The target was a bacterial UPF0033 domain-containing protein.

Target sequence: MVNLIVDAKGLACPLPIVKAKKGIDSLEAGQIMEVLTTDKGSMKDFQAWVHQTKHELIEAKEDQGVFTFTVKKRS

Starting nanobody, numbered sequentially along the chain: EVQLVESGGGLVQPGGSLRLSCAASGGTLRNYFVGWFRQAPGKEREFVAAILRSVGFTAYADSVKGRFTISADNSKNTAYLQMNSLKPEDTAVYYCAKFDDDVEADWGQGTLVTVSS

The two are predicted to dock like this:
């Protein structure tokens, strides 16, 4: 169950991650955020960001230039 | 209100190094994204590097990866950009920016970096 959708399509680095941080900071542990981006660096940036924040990256996919990241807040 | 002051720019030969500083006052950098951007004459401002110090996250533009390193010292409320292997294409005014929770940025006044023989 996705608790929050963050639309960052059309935004260039670092704005997708800035918006994602605001979104996940509003969640409680165990809640799930979905982030939509179009910046080509997003796959690498989100994998690194989720790893370094110790949240869980449930899914990362790309379809027709749109990246979708599903992130579960751990704490 | 956060005020950002960049320093460390100057004239350097190709292959040289400079370290830029971004000192903040009136607020902390700790839990906010801080970024470096640059603008060459006649071009749009472009992203260079960003850091979120509280979790150790960094990101770089492809054009500077392996040559530039962003860092921050929370005790000095200062972000840094170490620029190595400088090229003439790196010539620009470099700006520091702090991004708040509403994706609004506070910008510094800029520091000029000129890379020329």

All structures and binding effects were predicted by computation, not measured.

## Design 1: F33I and V103A

With F33I and V103A, the nanobody was predicted to bind more tightly. In CDR1, Phe33 had rested against target Ile17, Val18 and Lys21; Ile33 exchanged the lysine for the nonpolar Pro14. In CDR3, Ala103 only grazed target Leu15, Val18 and Lys19, where valine had packed, and binder Asp101 lost contact with target Lys22. Neither substitution could yet be credited alone. This design became the template, the basis for further substitutions.

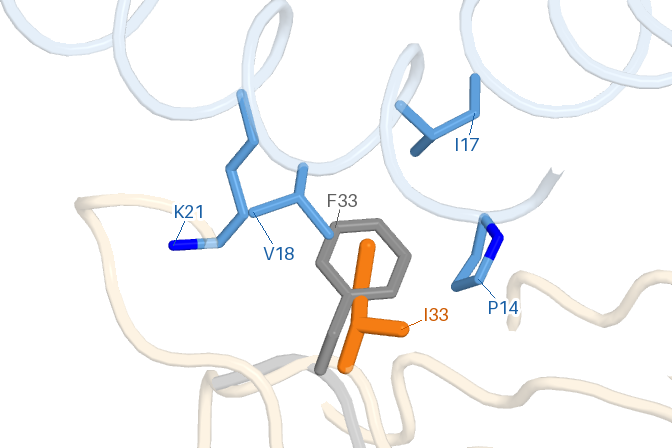
F33I beside target Pro14, Ile17, Val18 and Lys21, with the old side chain gray, the new one orange and target residues blue. Here and below, any dashes link polar atoms that lie close in one sampled model; only those that persist from model to model count as bonds in the text.

## Design 2: F57V

Following F57V, the target was expected to be bound far less well than by the template. Phe57 in CDR2 had spanned target Ile17, Asp45, Ala48 and Trp49, whereas the variant could not be placed reliably. Valine was probably too short to cover this helical surface, and Phe57 stayed.

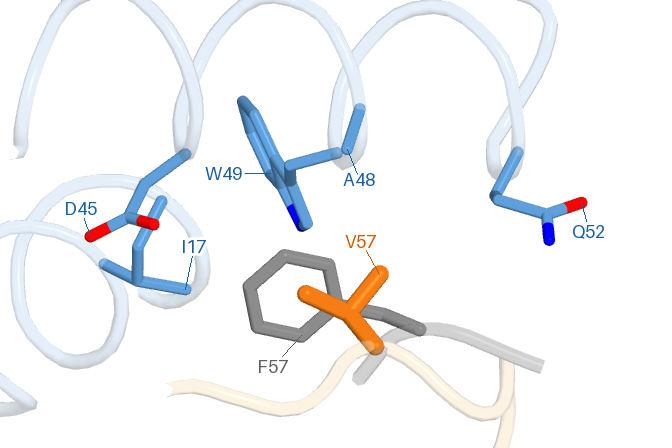
F57V with target Ile17, Asp45, Ala48, Trp49 and Gln52.

## Design 3: N31S and F99D

Modelling of N31S with F99D indicated severely impaired binding, with no dependable complex. In the template, the backbone of Asn31 had hydrogen-bonded to target Lys21, and Phe99 in CDR3 had covered target Pro14, Leu15 and Val18. Burying a charge on that hydrophobic patch was plausibly costly, although N31S may have contributed. Both were discarded.

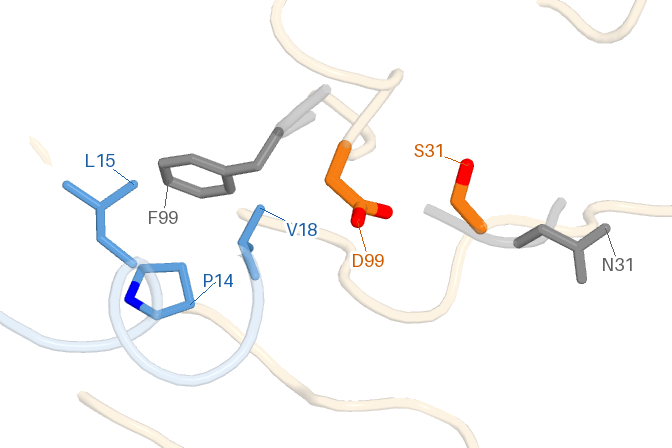
F99D and N31S, with target Pro14, Leu15 and Val18.

## Design 4: F57E and F99Y

The binder with F57E and F99Y was a much weaker predicted hit than the template, and its position was uncertain. Glutamate replaced the ring beside target Trp49 with a negative charge near target Asp45, while tyrosine added a hydroxyl at the patch around target Leu15. Either could have done the damage, and neither was kept.

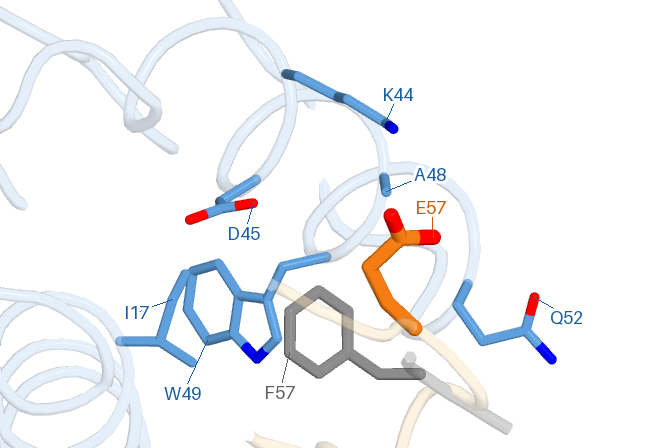
F57E with target Ile17, Lys44, Asp45, Ala48, Trp49 and Gln52.

## Design 5: R30Y

R30Y seemed to help modelled binding and entered the template. Neither arginine nor tyrosine at this CDR1 position touched the target consistently. Elsewhere, binder Ile33 lost contact with target Ile17, and binder Ala50 with target Pro14. The contacts did not explain the gain.

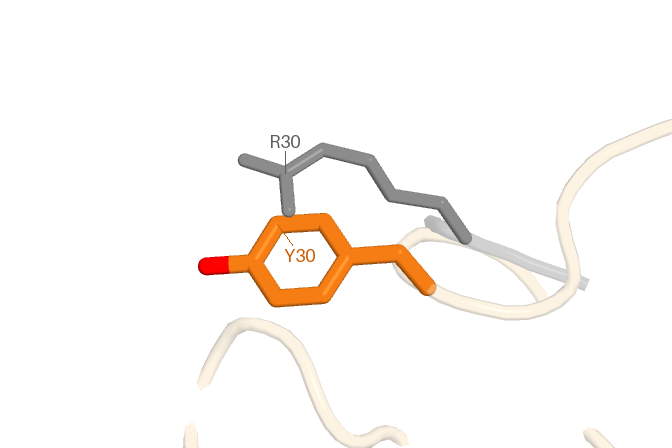
R30Y, with no target residue near enough to draw.

## Design 6: D100N

With D100N, the nanobody was predicted to bind much as before, so the template stood. Both side chains at this CDR3 position merely brushed target Val18, suggesting that the negative charge mattered little.

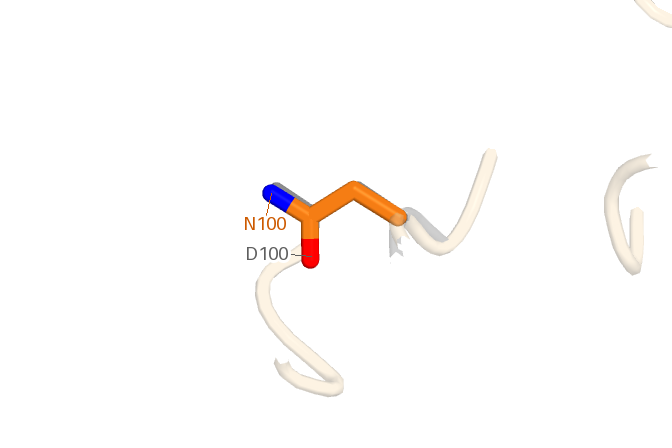
D100N, with no target residue within drawing range.

## Design 7: F99R

Following F99R, expected binding fell far below the template's, and no trustworthy arrangement emerged. Phenylalanine had offered a nonpolar face to target Pro14, Leu15 and Val18. Arginine's charged tip prefers water or polar partners, which this patch presumably could not supply. Phe99 was retained.

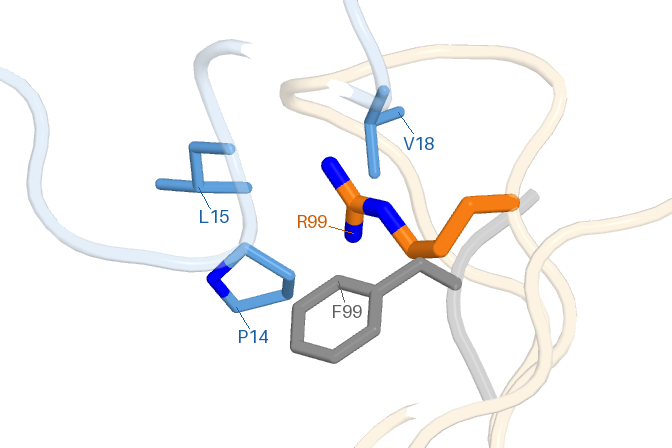
F99R with target Pro14, Leu15 and Val18.

## Design 8: F57H

Calculations for F57H showed greatly impaired binding. His57 touched target Trp49 and hydrogen-bonded to target Gln52, but lost phenylalanine's contacts with Ile17, Asp45 and Ala48. Although binder Ile33 regained target Ile17, the new interactions apparently could not replace broad packing by a larger, less polar ring. The template was unchanged.

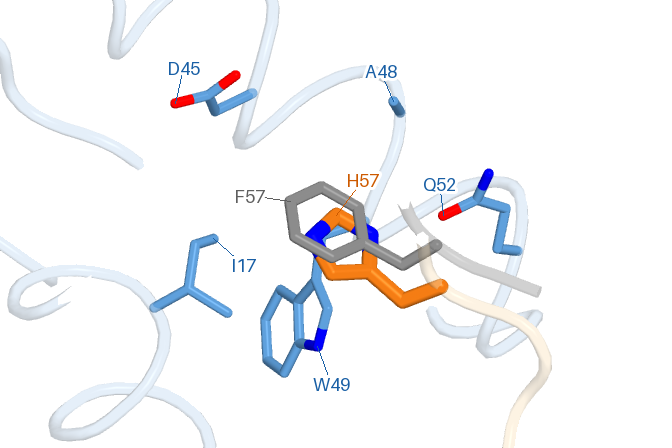
F57H with target Ile17, Asp45, Ala48, Trp49 and Gln52.

## Design 9: I33F

The binder with I33F was a weaker predicted hit than the template. The restored ring reached target Ile17 and Lys21 and kept Val18, but left Pro14, which binder Ala50 picked up. Target Lys21 lost both its hydrogen bond to the binder's Asn31 backbone and a salt bridge the template had formed through Asp101. The bulkier ring may have disturbed that lysine. This lone reversal supported keeping Ile33.

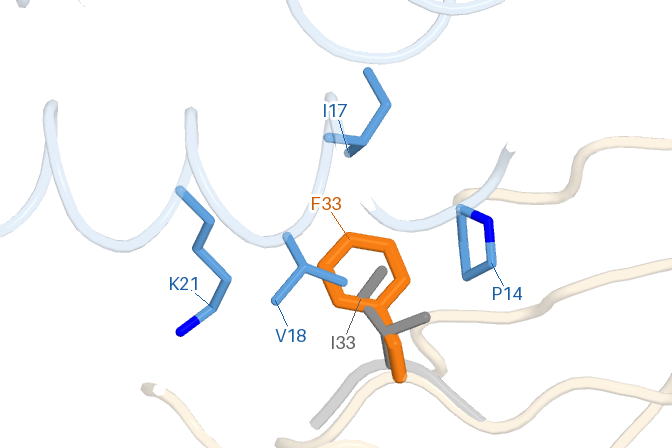
I33F with target Pro14, Ile17, Val18 and Lys21.

## Design 10: L52F and V55A

L52F with V55A appeared to hurt computed binding badly, leaving the binding mode unresolved. In CDR2, Leu52 had leaned on target Lys21 and Val55 on target Thr53. Crowding by phenylalanine, lost packing with alanine, or both could have been responsible. The pair was dropped.

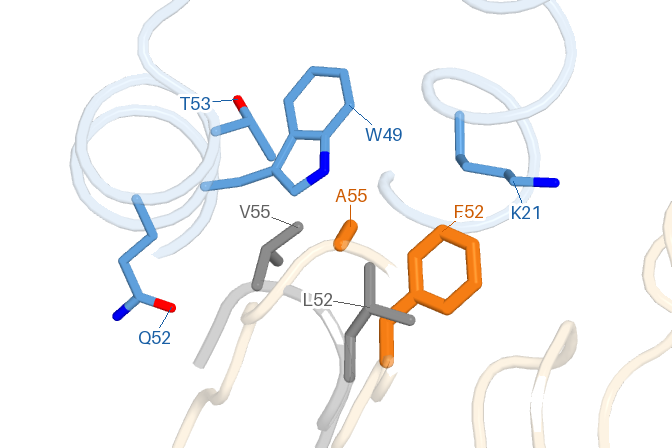
L52F and V55A with target Lys21, Trp49, Gln52 and Thr53.

## Design 11: F57N

With F57N, the nanobody was predicted to bind far less tightly and had no well-defined placement. A small polar amide seemed unable to replace the ring against target Ile17, Ala48 and Trp49, consistent with the valine and histidine results. Phe57 again stayed.

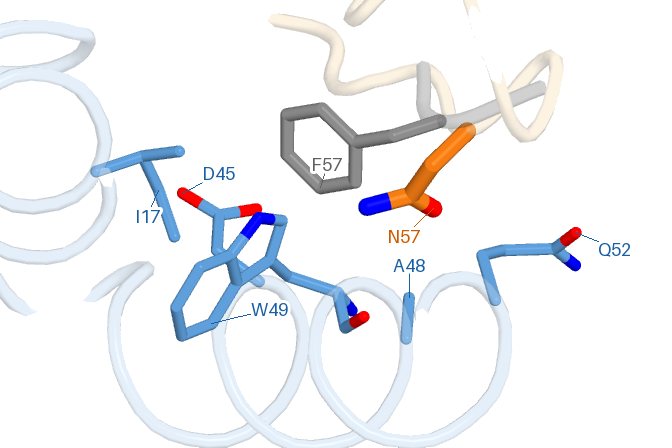
F57N laid onto the earlier design's pose, with target Ile17, Asp45, Ala48, Trp49 and Gln52.

## Design 12: A103Q

Following A103Q, the target was expected to be bound about as well as by the template. Ala103 had skimmed target Leu15 and Val18, while the longer glutamine settled against Leu15 and Lys19. Closer contact brought no evident benefit, and alanine remained.

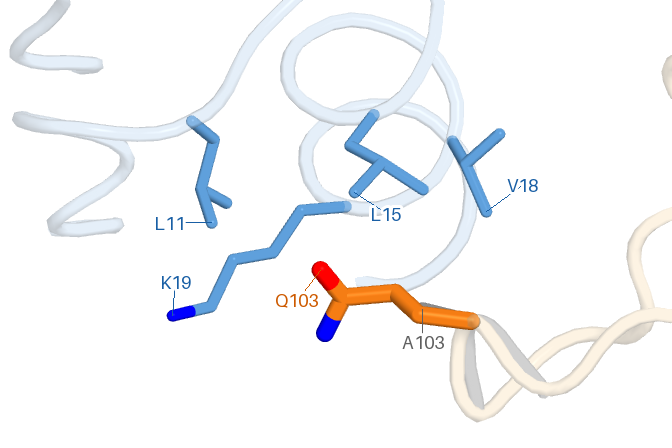
A103Q with target Leu11, Leu15, Val18 and Lys19.

## Design 13: R53T

Modelling of R53T indicated greatly improved binding, making this the template. Neither residue at this CDR2 position held a lasting target contact. However, the binder's Gly56 backbone gained a hydrogen bond to target Gln52, and binder Ile33 and Ala50 regained target Ile17 and Pro14, respectively. Binder Val55 left the target's own Thr53, and binder Asp101 lost its salt bridge to target Lys21. The benefit was probably indirect, perhaps through a reseating of the loop.

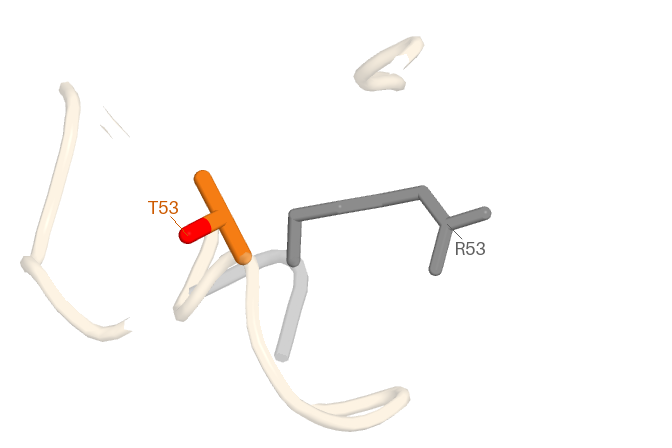
R53T, with no target residue close enough to show.

## Design 14: D100N

On the updated template, the binder with D100N was again a comparable predicted hit. Like aspartate, asparagine made only glancing contact with target Val18, and it was not adopted.

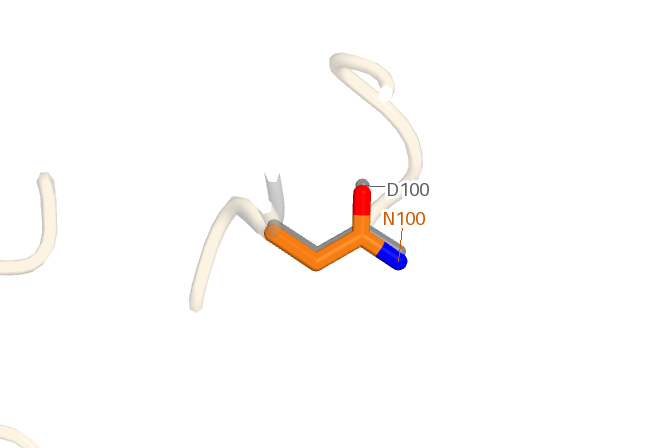
D100N, with no target residue near enough to appear.

## Design 15: N31D and D100Q

N31D with D100Q seemed to help modelled binding, and both joined the template. Asp31 kept the backbone hydrogen bond to target Lys21 and added a salt bridge to it, despite lying near the similarly charged target Asp25. Gln100 still only grazed target Val18. Binder Ile33 lost target Ile17, and binder Asp102 lost its salt bridge to target Lys22. The new charge pair was a plausible cause of the gain, but neither substitution was tested alone.

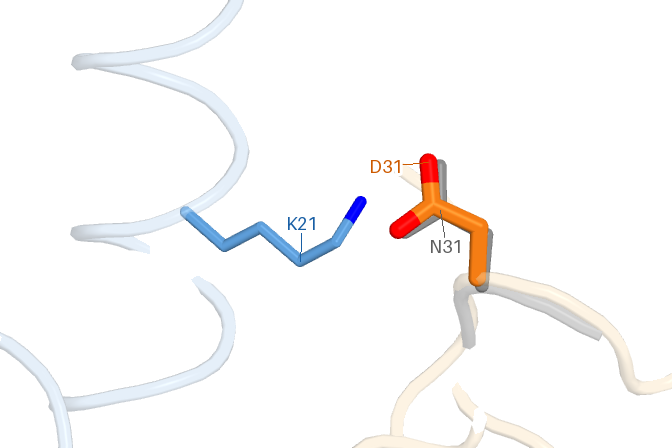
N31D with target Lys21.

## Design 16: D31W and V55Y

With D31W and V55Y, the nanobody was predicted to bind much more weakly. Trp31 preserved the backbone hydrogen bond to target Lys21 but not the salt bridge. Tyr55 contacted target Thr53, whereas Val55 had contacted Gln52. Binder Gly56 and Phe57 also lost their hold on target Gln52, though binder Ile33 regained target Ile17. The missing charge pair, the disturbed CDR2 contacts or both may have been responsible, and neither substitution was kept.

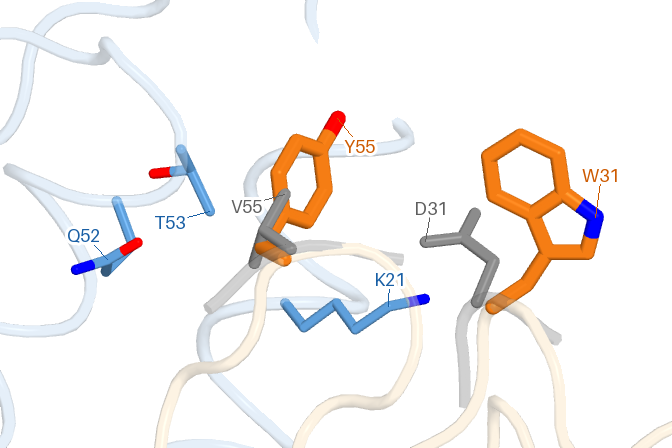
V55Y and D31W with target Lys21, Gln52 and Thr53.

## The resulting nanobody

Design 15 was the best overall, carrying R30Y, N31D, F33I, R53T, D100Q and V103A. It was predicted to bind far better than the starting nanobody, with a confidently modelled interface.

Final sequence: EVQLVESGGGLVQPGGSLRLSCAASGGTLYDYIVGWFRQAPGKEREFVAAILTSVGFTAYADSVKGRFTISADNSKNTAYLQMNSLKPEDTAVYYCAKFQDDAEADWGQGTLVTVSS

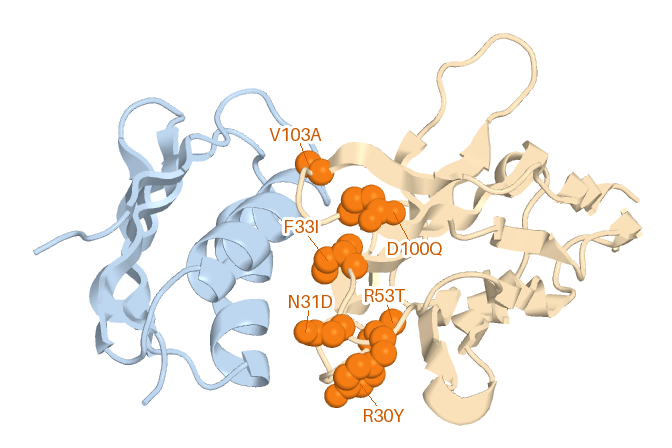
The whole final complex, with the target pale blue, the binder pale orange and side chains differing from the start as orange spheres.

## What this target wanted

The predictions favored two phenylalanine anchors: binder Phe57 against target Ile17, Asp45, Ala48, Trp49 and Gln52, and binder Phe99 against target Pro14, Leu15 and Val18. Binder Ile33, Ala50 and the framework residues Phe37 and Phe47 completed a nonpolar surround for target Pro14, with isoleucine preferred to phenylalanine at 33.

Around this core, the favored design met target Lys21 with an acidic Asp31 and an aliphatic Leu52, and target Gln52 with Val55 and the Gly56 backbone. Tyrosine at binder position 30 and threonine at 53 were preferred to arginine despite lacking steady contacts, while positions 100 and 103 tolerated neutral amides.

The predictions argued against smaller or more polar residues at binder position 57, charge at 99, and the paired substitutions that replaced Val55 while adding bulk at 31 or 52.